# Fitting a minibinder to a mixed polar and hydrophobic surface of CheW

This site on CheW, a chemotaxis coupling protein from Eubacteriales, posed a problem of mixed chemistry. Valine, isoleucine and leucine side chains lay among arginines and glutamates, on a surface built largely from strands. A binder had to cover the hydrophobic groups while leaving the neighboring charges and backbone groups either solvated or suitably paired.

Target sequence: MNENRQDELQLVVFRLKEQTYGIDIGHVLEIIRATDITAIPGAPAFVEGVINLRGRVIPVIDLAHRLGLAPINISENTRIIIVEVGGATAGMMVDGVSEVLRLSRESIQPPPPMVAGVSAAYLQGIALVDERLIILMDATRVFRREEKEVLQELSRQVEERSAS

Starting minibinder, 83 residues: MKTLIVELVNEHDGFYEFVAKDEDGLEIINIFFRDDDSDSKWLAFIELGLRDEDGFLREFDSFEELAEAFKKEYDIELRRRKR

Structure prediction before any mutation:
């Protein structure tokens, strides 16, 4: 018997290139416009730079690049989805945010090994909504544990330089 | 109480995105409106968000209800830009 909210997800729906993705809202803190990303010399290759969000320094990745796709070309539609995973806070740069919607867990199918050039290792599943394919990302799989630690350390180091 | 000015920044397919800005133009809050003839909803992201017990973003039937929640829970006044 499935009568509770555990039968649903609420998703932030976003675009990378020509494809539609979703991420569970439970990992999402904020969505902001992609401005003022500051490149950090010596940062790991997967890090696009940092942003200053109301005094907090948050590392930002190019999510398309992270998934093995061509890097994002920043435009007025570019957004940064701020997520929290395993105690780490990071921004994921995307080509645009389309909507926030609810989805039944029953509508989610296992992903094939590759979907639109993206490995299933990053995915929670796929769903068909109003004849649109939504590729569901698993936010907990975007970063390895080691990378989460690097992101936390980078934020701390940048904040310490600004404070001194 | 802090006052933020809400401006439309994107619109497509019945989906509307607004930002709330402070007096210096800094974007603080993203607000979304889905225009659905039978079930239009407003919702907003701020750090942690206006969320229910299950962690879903709370959905409001009107901008006024969303704004009241921000006033009560964050001591923030939202005002829509008028032209």
């Amino acid at each position: 018997m499935n009568e509770n909210r555990q039968d649903e997800l609420q998703l932030v729906v976003f675009r990378l290139k020509e494809q539609t993705y979703g991420i569970d809202i439970g990992h999402v803190l904020e969505i902001i416009r992609a401005t003022d990303i500051t490149a950090i010399p010596g940062a790991p290759a997967f890090v696009e730079g940092v942003i200053n969000l109301r005094g907090r320094v948050i590392p930002v990745i190019d999510l398309a690049h992270r998934l093995g796709l061509a890097p994002i070309n920043i435009s007025e539609n570019t957004r940064i989805i701020i997520v929290e995973v395993g105690g780490a806070t990071a921004g994921m740069m995307v080509d645009g945010v389309s909507e926030v919607l609810r989805l039944s867990r029953e509508s989610i199918q296992p992903p094939p090994p590759m979907v639109a050039g993206v490995s299933a290792a990053y995915l929670q599943g796929i769903a068909l909504v109003d004849e649109r394919l939504i590729i569901l990302m698993d936010a907990t799989r975007v970063f390895r544990r080691e990378e989460k630690e690097v992101l936390q350390e980078l934020s701390r180091q940048v904040e310490e330089r600004s404070a001194s | 109480m802090k006052t933020l000015i809400v401006e439309l920044v994107n619109e497509h397919d019945g989906f509307y995105e607004f930002v709330a800005k402070d007096e210096d133009g800094l974007e603080i809050i993203n607000i979304f409106f889905r225009d659905d003839d039978s079930d239009s909803k407003w919702l907003a992201f701020i750090e942690l968000g206006l969320r229910d017990e299950d962690g879903f973003l709370r959905e409001f039937d009107s901008f006024e209800e969303l704004a009241e929640a921000f006033k009560k829970e964050y001591d923030i006044e939202l005002r829509r830009r008028k032209r």

All structures and outcomes here came from computational prediction and assessment of the interface, and none was measured. Each mutant was made from the current lead, initially the starting design, and compared with it.

## 1. Phe56Lys

Binder Phe56, in a loop, lay against CheW Arg5, Glu8, Leu9, Gln10 and Arg102. Replacing it with lysine left predicted binding essentially unchanged. The lysine retained only the Gln10 contact, while binder Leu26 gained packing against CheW Arg54. The ring's broad footprint apparently overstated its importance.

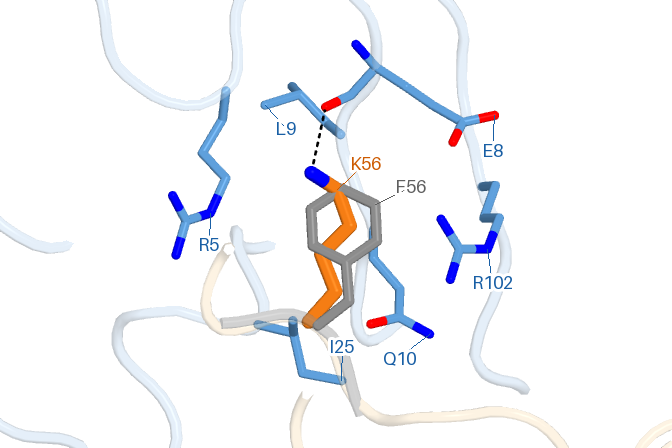
Phe56Lys, with the old side chain in gray, the new one in orange, and CheW Arg5, Glu8, Leu9, Gln10, Ile25 and Arg102 in blue. Dashes in these pictures mark polar contacts in a single prediction; only those that persist from model to model count as bonds in the text.

## 2. Phe56Trp

Tryptophan put a larger ring where binder Phe56 met that same patch. This too was predicted to make little difference to binding. The indole reached the same CheW residues as phenylalanine, suggesting that extra aromatic surface had little to offer there.

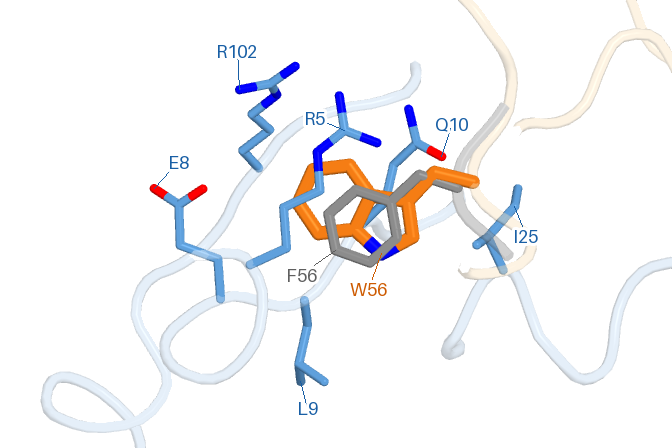
Phe56Trp beside CheW Arg5, Glu8, Leu9, Gln10, Ile25 and Arg102.

## 3. Arg51Tyr

Arg51, in a binder loop, hydrogen-bonded to the backbone of CheW Ile25 and Val28. Tyrosine in its place was predicted to impair binding. The mutant could not be placed reliably on the target, so its contacts were unknown. A rigid phenol probably could not reproduce the way a flexible arginine donates hydrogen bonds to backbone carbonyls.

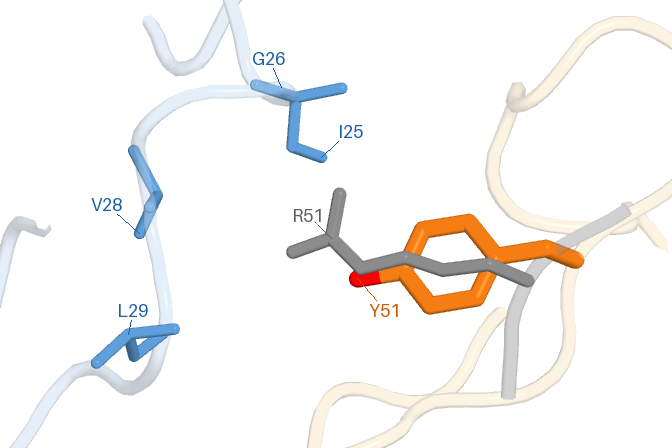
Arg51Tyr with CheW Ile25, Gly26, Val28 and Leu29.

## 4. Ile46Glu

This substitution introduced a charge at binder Ile46, a loop residue that only grazed CheW Leu29. Predicted binding stayed about the same. Glutamate brushed CheW Leu29 and Glu30, presumably too lightly for the like charge of Glu30 to matter much.

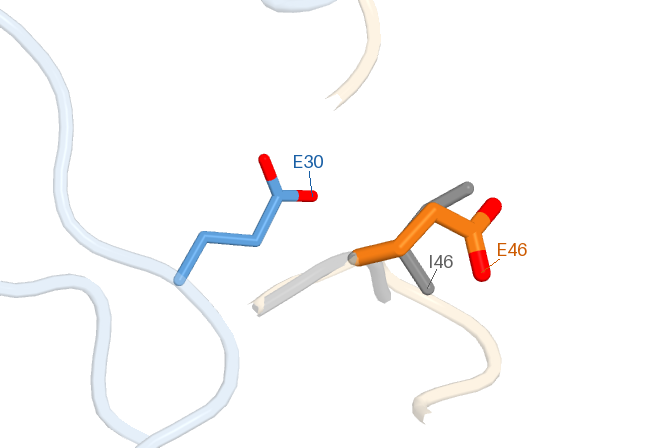
Ile46Glu near CheW Glu30.

## 5. Asp52Tyr

Tyrosine replaced binder Asp52, a loop residue that formed a salt bridge with CheW Arg5. The substitution was predicted to impair binding severely, and no dependable arrangement of the complex emerged. Loss of the charge pair was a plausible cause, although the bulky ring might also have disturbed the loop.

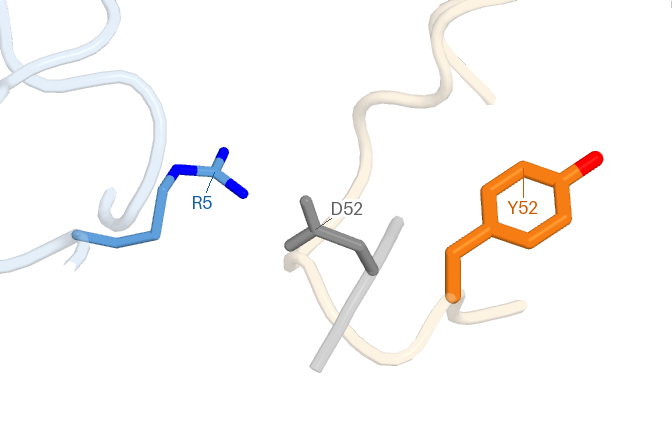
Asp52Tyr, superimposed on the current lead's pose, with CheW Arg5.

## 6. Leu43Lys

On the binder's fourth strand, Leu43 rested against CheW Val100. A lysine here had no appreciable effect on predicted binding. It kept the contact, and binder Phe32 also reached Val100. The methylenes of lysine probably supplied enough nonpolar surface to stand in for leucine.

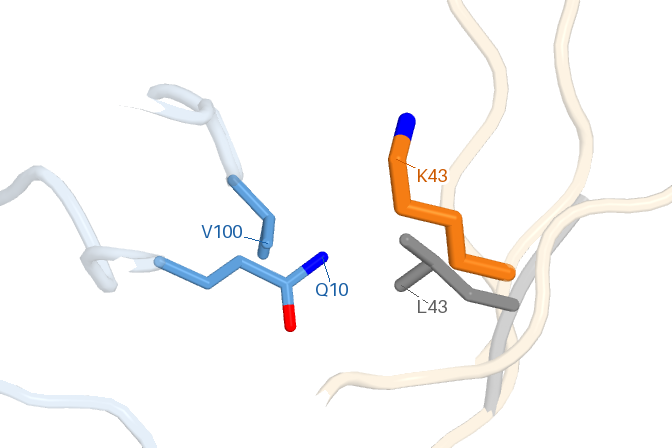
Leu43Lys with CheW Gln10 and Val100.

## 7. Glu47Gln

Binder Glu47 made a salt bridge from its loop to CheW Arg56, and glutamine removed the charge while preserving the shape. Binding was predicted to hold steady. The amide only skimmed CheW Leu29, Glu30, Arg54 and Arg56, and binder Leu26 picked up contact with Arg54. The bridge may have been worth little, or its loss may have been offset by reduced repulsion from CheW Glu30.

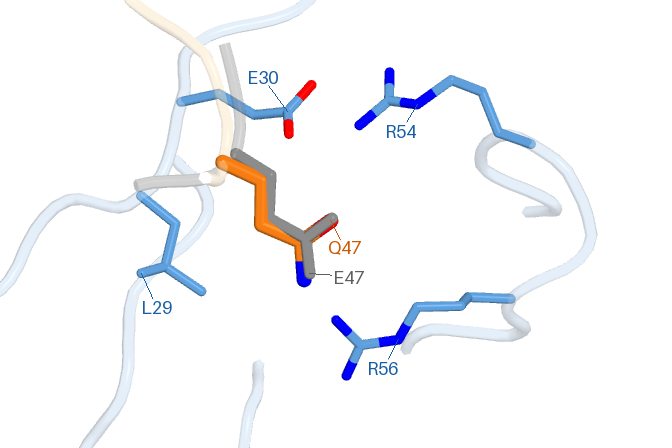
Glu47Gln among CheW Leu29, Glu30, Arg54 and Arg56.

## 8. Glu17Arg

Glu17, on the binder's second strand, was paired with CheW Arg79 in a salt bridge. Reversing its charge with arginine was predicted to impair binding greatly. The modelled complex was too uncertain to yield contacts, but the likely trouble was that an attraction had become a repulsion between arginines.

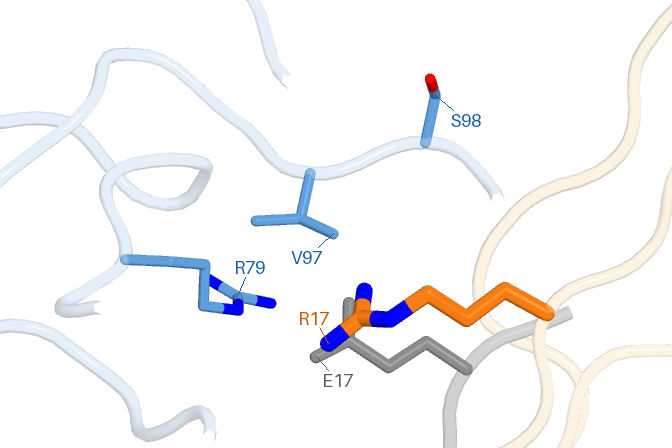
Glu17Arg with CheW Arg79, Val97 and Ser98.

## 9. Leu43Phe

Binder Leu43, the strand residue touching CheW Val100, was next changed to phenylalanine. The prediction showed no real change in binding. The ring still met Val100, and binder Asn10 gained a hydrogen bond to CheW Asn77. Together with the lysine mutant, this suggested a permissive position that accepted quite different sources of nonpolar contact.

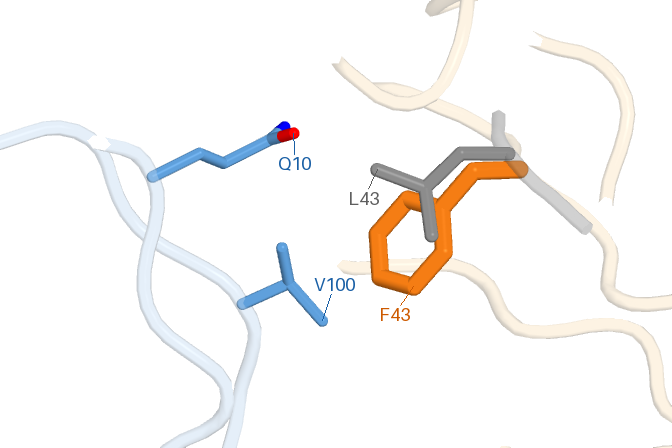
Leu43Phe beside CheW Gln10 and Val100.

## 10. Leu57Val

Binder Leu57, in a loop, leaned on CheW Ile25 and made a backbone hydrogen bond to CheW Gln10. Shortening it to valine was neutral for predicted binding. Both interactions survived, and binder Leu26 again met CheW Arg54. A main-chain bond need not depend on the side chain, and valine seemed large enough to cover Ile25.

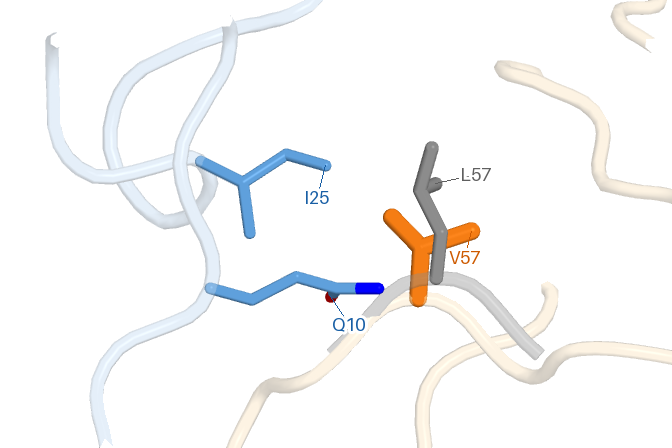
Leu57Val with CheW Gln10 and Ile25.

## 11. Ile46Ser

Serine put a small polar group in place of binder Ile46, the loop residue at the fringe of CheW Leu29. It was predicted to improve binding, and this mutant became the current lead. Serine itself still hardly reached Leu29, but binder Glu27 gained a backbone hydrogen bond to CheW Arg54.

The local contacts did not explain the gain. Since glutamate had been neutral here, simply removing a hydrophobic group seemed insufficient. The smaller serine may have let the loop settle differently.

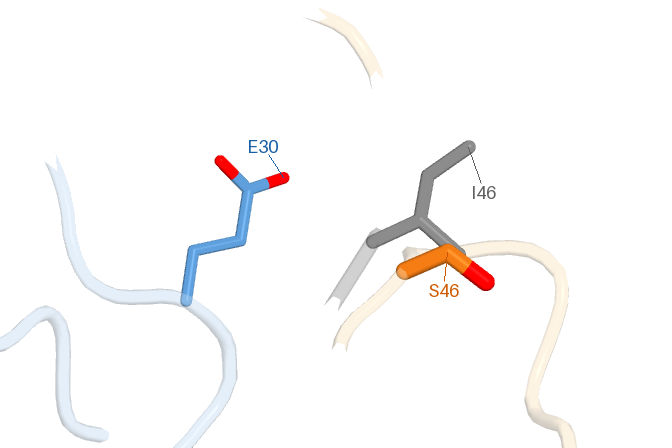
Ile46Ser near CheW Glu30.

## 12. Arg51Leu

With Ser46 carried forward, leucine replaced binder Arg51 and its hydrogen bonds to the backbone of CheW Ile25 and Val28. The predicted effect was to impair binding. Leucine found no consistent partner on the target. Binder Phe45 also lost its packing against CheW Glu30, and binder Glu59 lost a hydrogen bond to CheW Gln10. A hydrocarbon side chain cannot donate hydrogen bonds, and their absence may have loosened the surrounding interface.

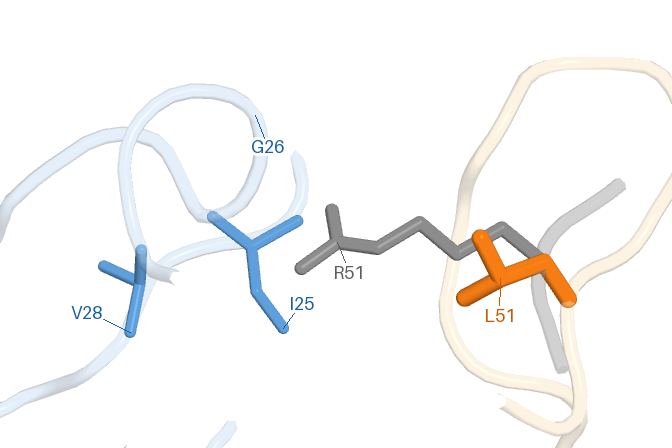
Arg51Leu with CheW Ile25, Gly26 and Val28.

## 13. Arg51Ala

Alanine cut binder Arg51 back to a methyl group, removing the arm that reached the backbone of CheW Ile25 and Val28. This was also predicted to impair binding, and the mutant's position on CheW remained uncertain. Aromatic, aliphatic and very small replacements had now all fallen short, pointing to the missing guanidinium group as the likely common cause.

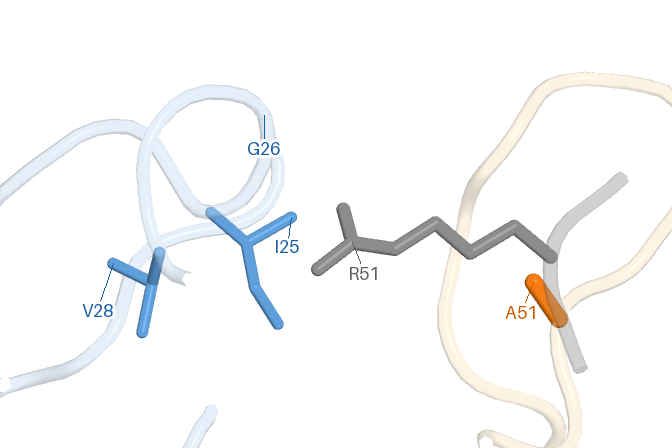
Arg51Ala with CheW Ile25, Gly26 and Val28.

## 14. Phe45Leu

Phe45, on the binder's fourth strand, sat among CheW Val12, Ile25, Val28, Glu30 and Ile31. Exchanging it for leucine was predicted to improve binding, making Ile46Ser+Phe45Leu the current lead.

Leucine gave up CheW Val12 and Ile25, kept Val28, Glu30 and Ile31, and added Leu29. Elsewhere, binder Phe32 gained packing against CheW Val100, as did binder Leu57 against CheW Gln10. Binder Glu17 lost its packing against CheW Arg79, and binder Glu59 its hydrogen bond to Gln10. The smaller, branched side chain may have suited this largely aliphatic patch and let neighboring residues seat better.

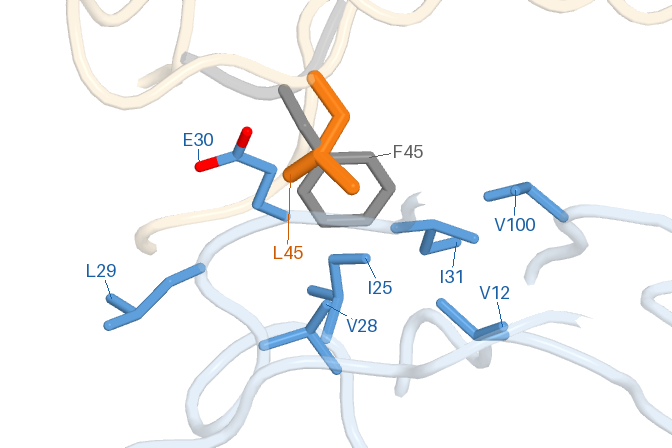
Phe45Leu among CheW Val12, Ile25, Val28, Leu29, Glu30, Ile31 and Val100.

## 15. Arg34Gln

Glutamine replaced Arg34 on the binder's third strand, where the arginine had formed a salt bridge with CheW Glu99. The substitution was predicted to improve binding and joined the current lead. Glutamine lay against CheW Glu99 and Val100 and hydrogen-bonded to the Val100 backbone. Because water competes strongly for charged groups, a close-fitting amide bonded to the main chain may have been worth more than the ion pair.

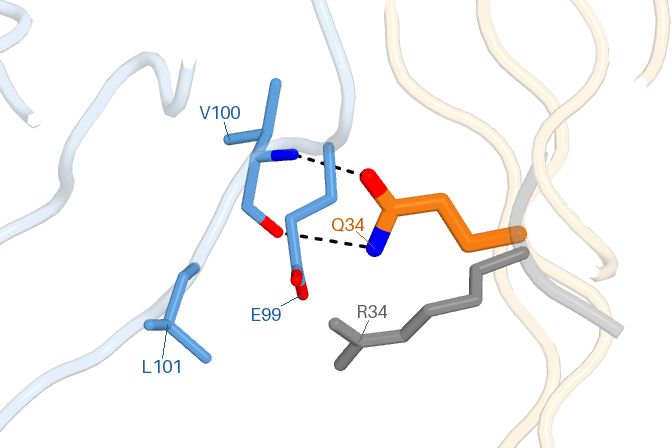
Arg34Gln beside CheW Glu99, Val100 and Leu101.

## What CheW favored in a binder

The best design was Ile46Ser+Phe45Leu+Arg34Gln. It was predicted to bind far better than the starting design, and its interface was modelled with confidence.

Final sequence: MKTLIVELVNEHDGFYEFVAKDEDGLEIINIFFQDDDSDSKWLALSELGLRDEDGFLREFDSFEELAEAFKKEYDIELRRRKR

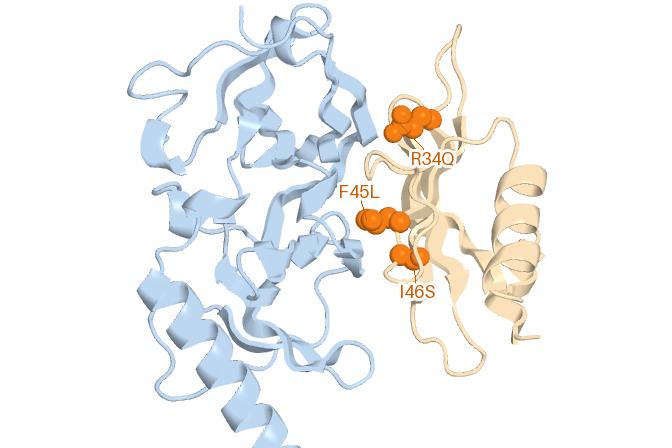
The final complex, with CheW in pale blue, the binder in pale orange, and binder Gln34, Leu45 and Ser46 as orange spheres.

The predictions favored a binder that engaged the target's backbone as well as its hydrophobic side chains. Binder Arg51 bonded to the main chain of CheW Ile25 and Val28, binder Asn30 to that of Ile31, and binder Gln34 to that of Val100. For covering CheW Val28 through Ile31, leucine was preferred to phenylalanine at binder position 45, with a small serine beside it at 46. Binder Phe15 and Phe32, which were never varied, covered CheW Val97 through Val100.

The predictions also favored keeping binder Glu17 opposite CheW Arg79, a salt bridge that persisted in the final model. Aspartate was much preferred to tyrosine at binder position 52, although its bridge to CheW Arg5 was not among the final contacts. Binder positions 43, 47, 56 and 57 tolerated the substitutions tried. The changes to avoid, as modelled, were removing the binder's arginine at 51, placing a positive charge at 17, and exchanging the small acid at 52 for a bulky ring.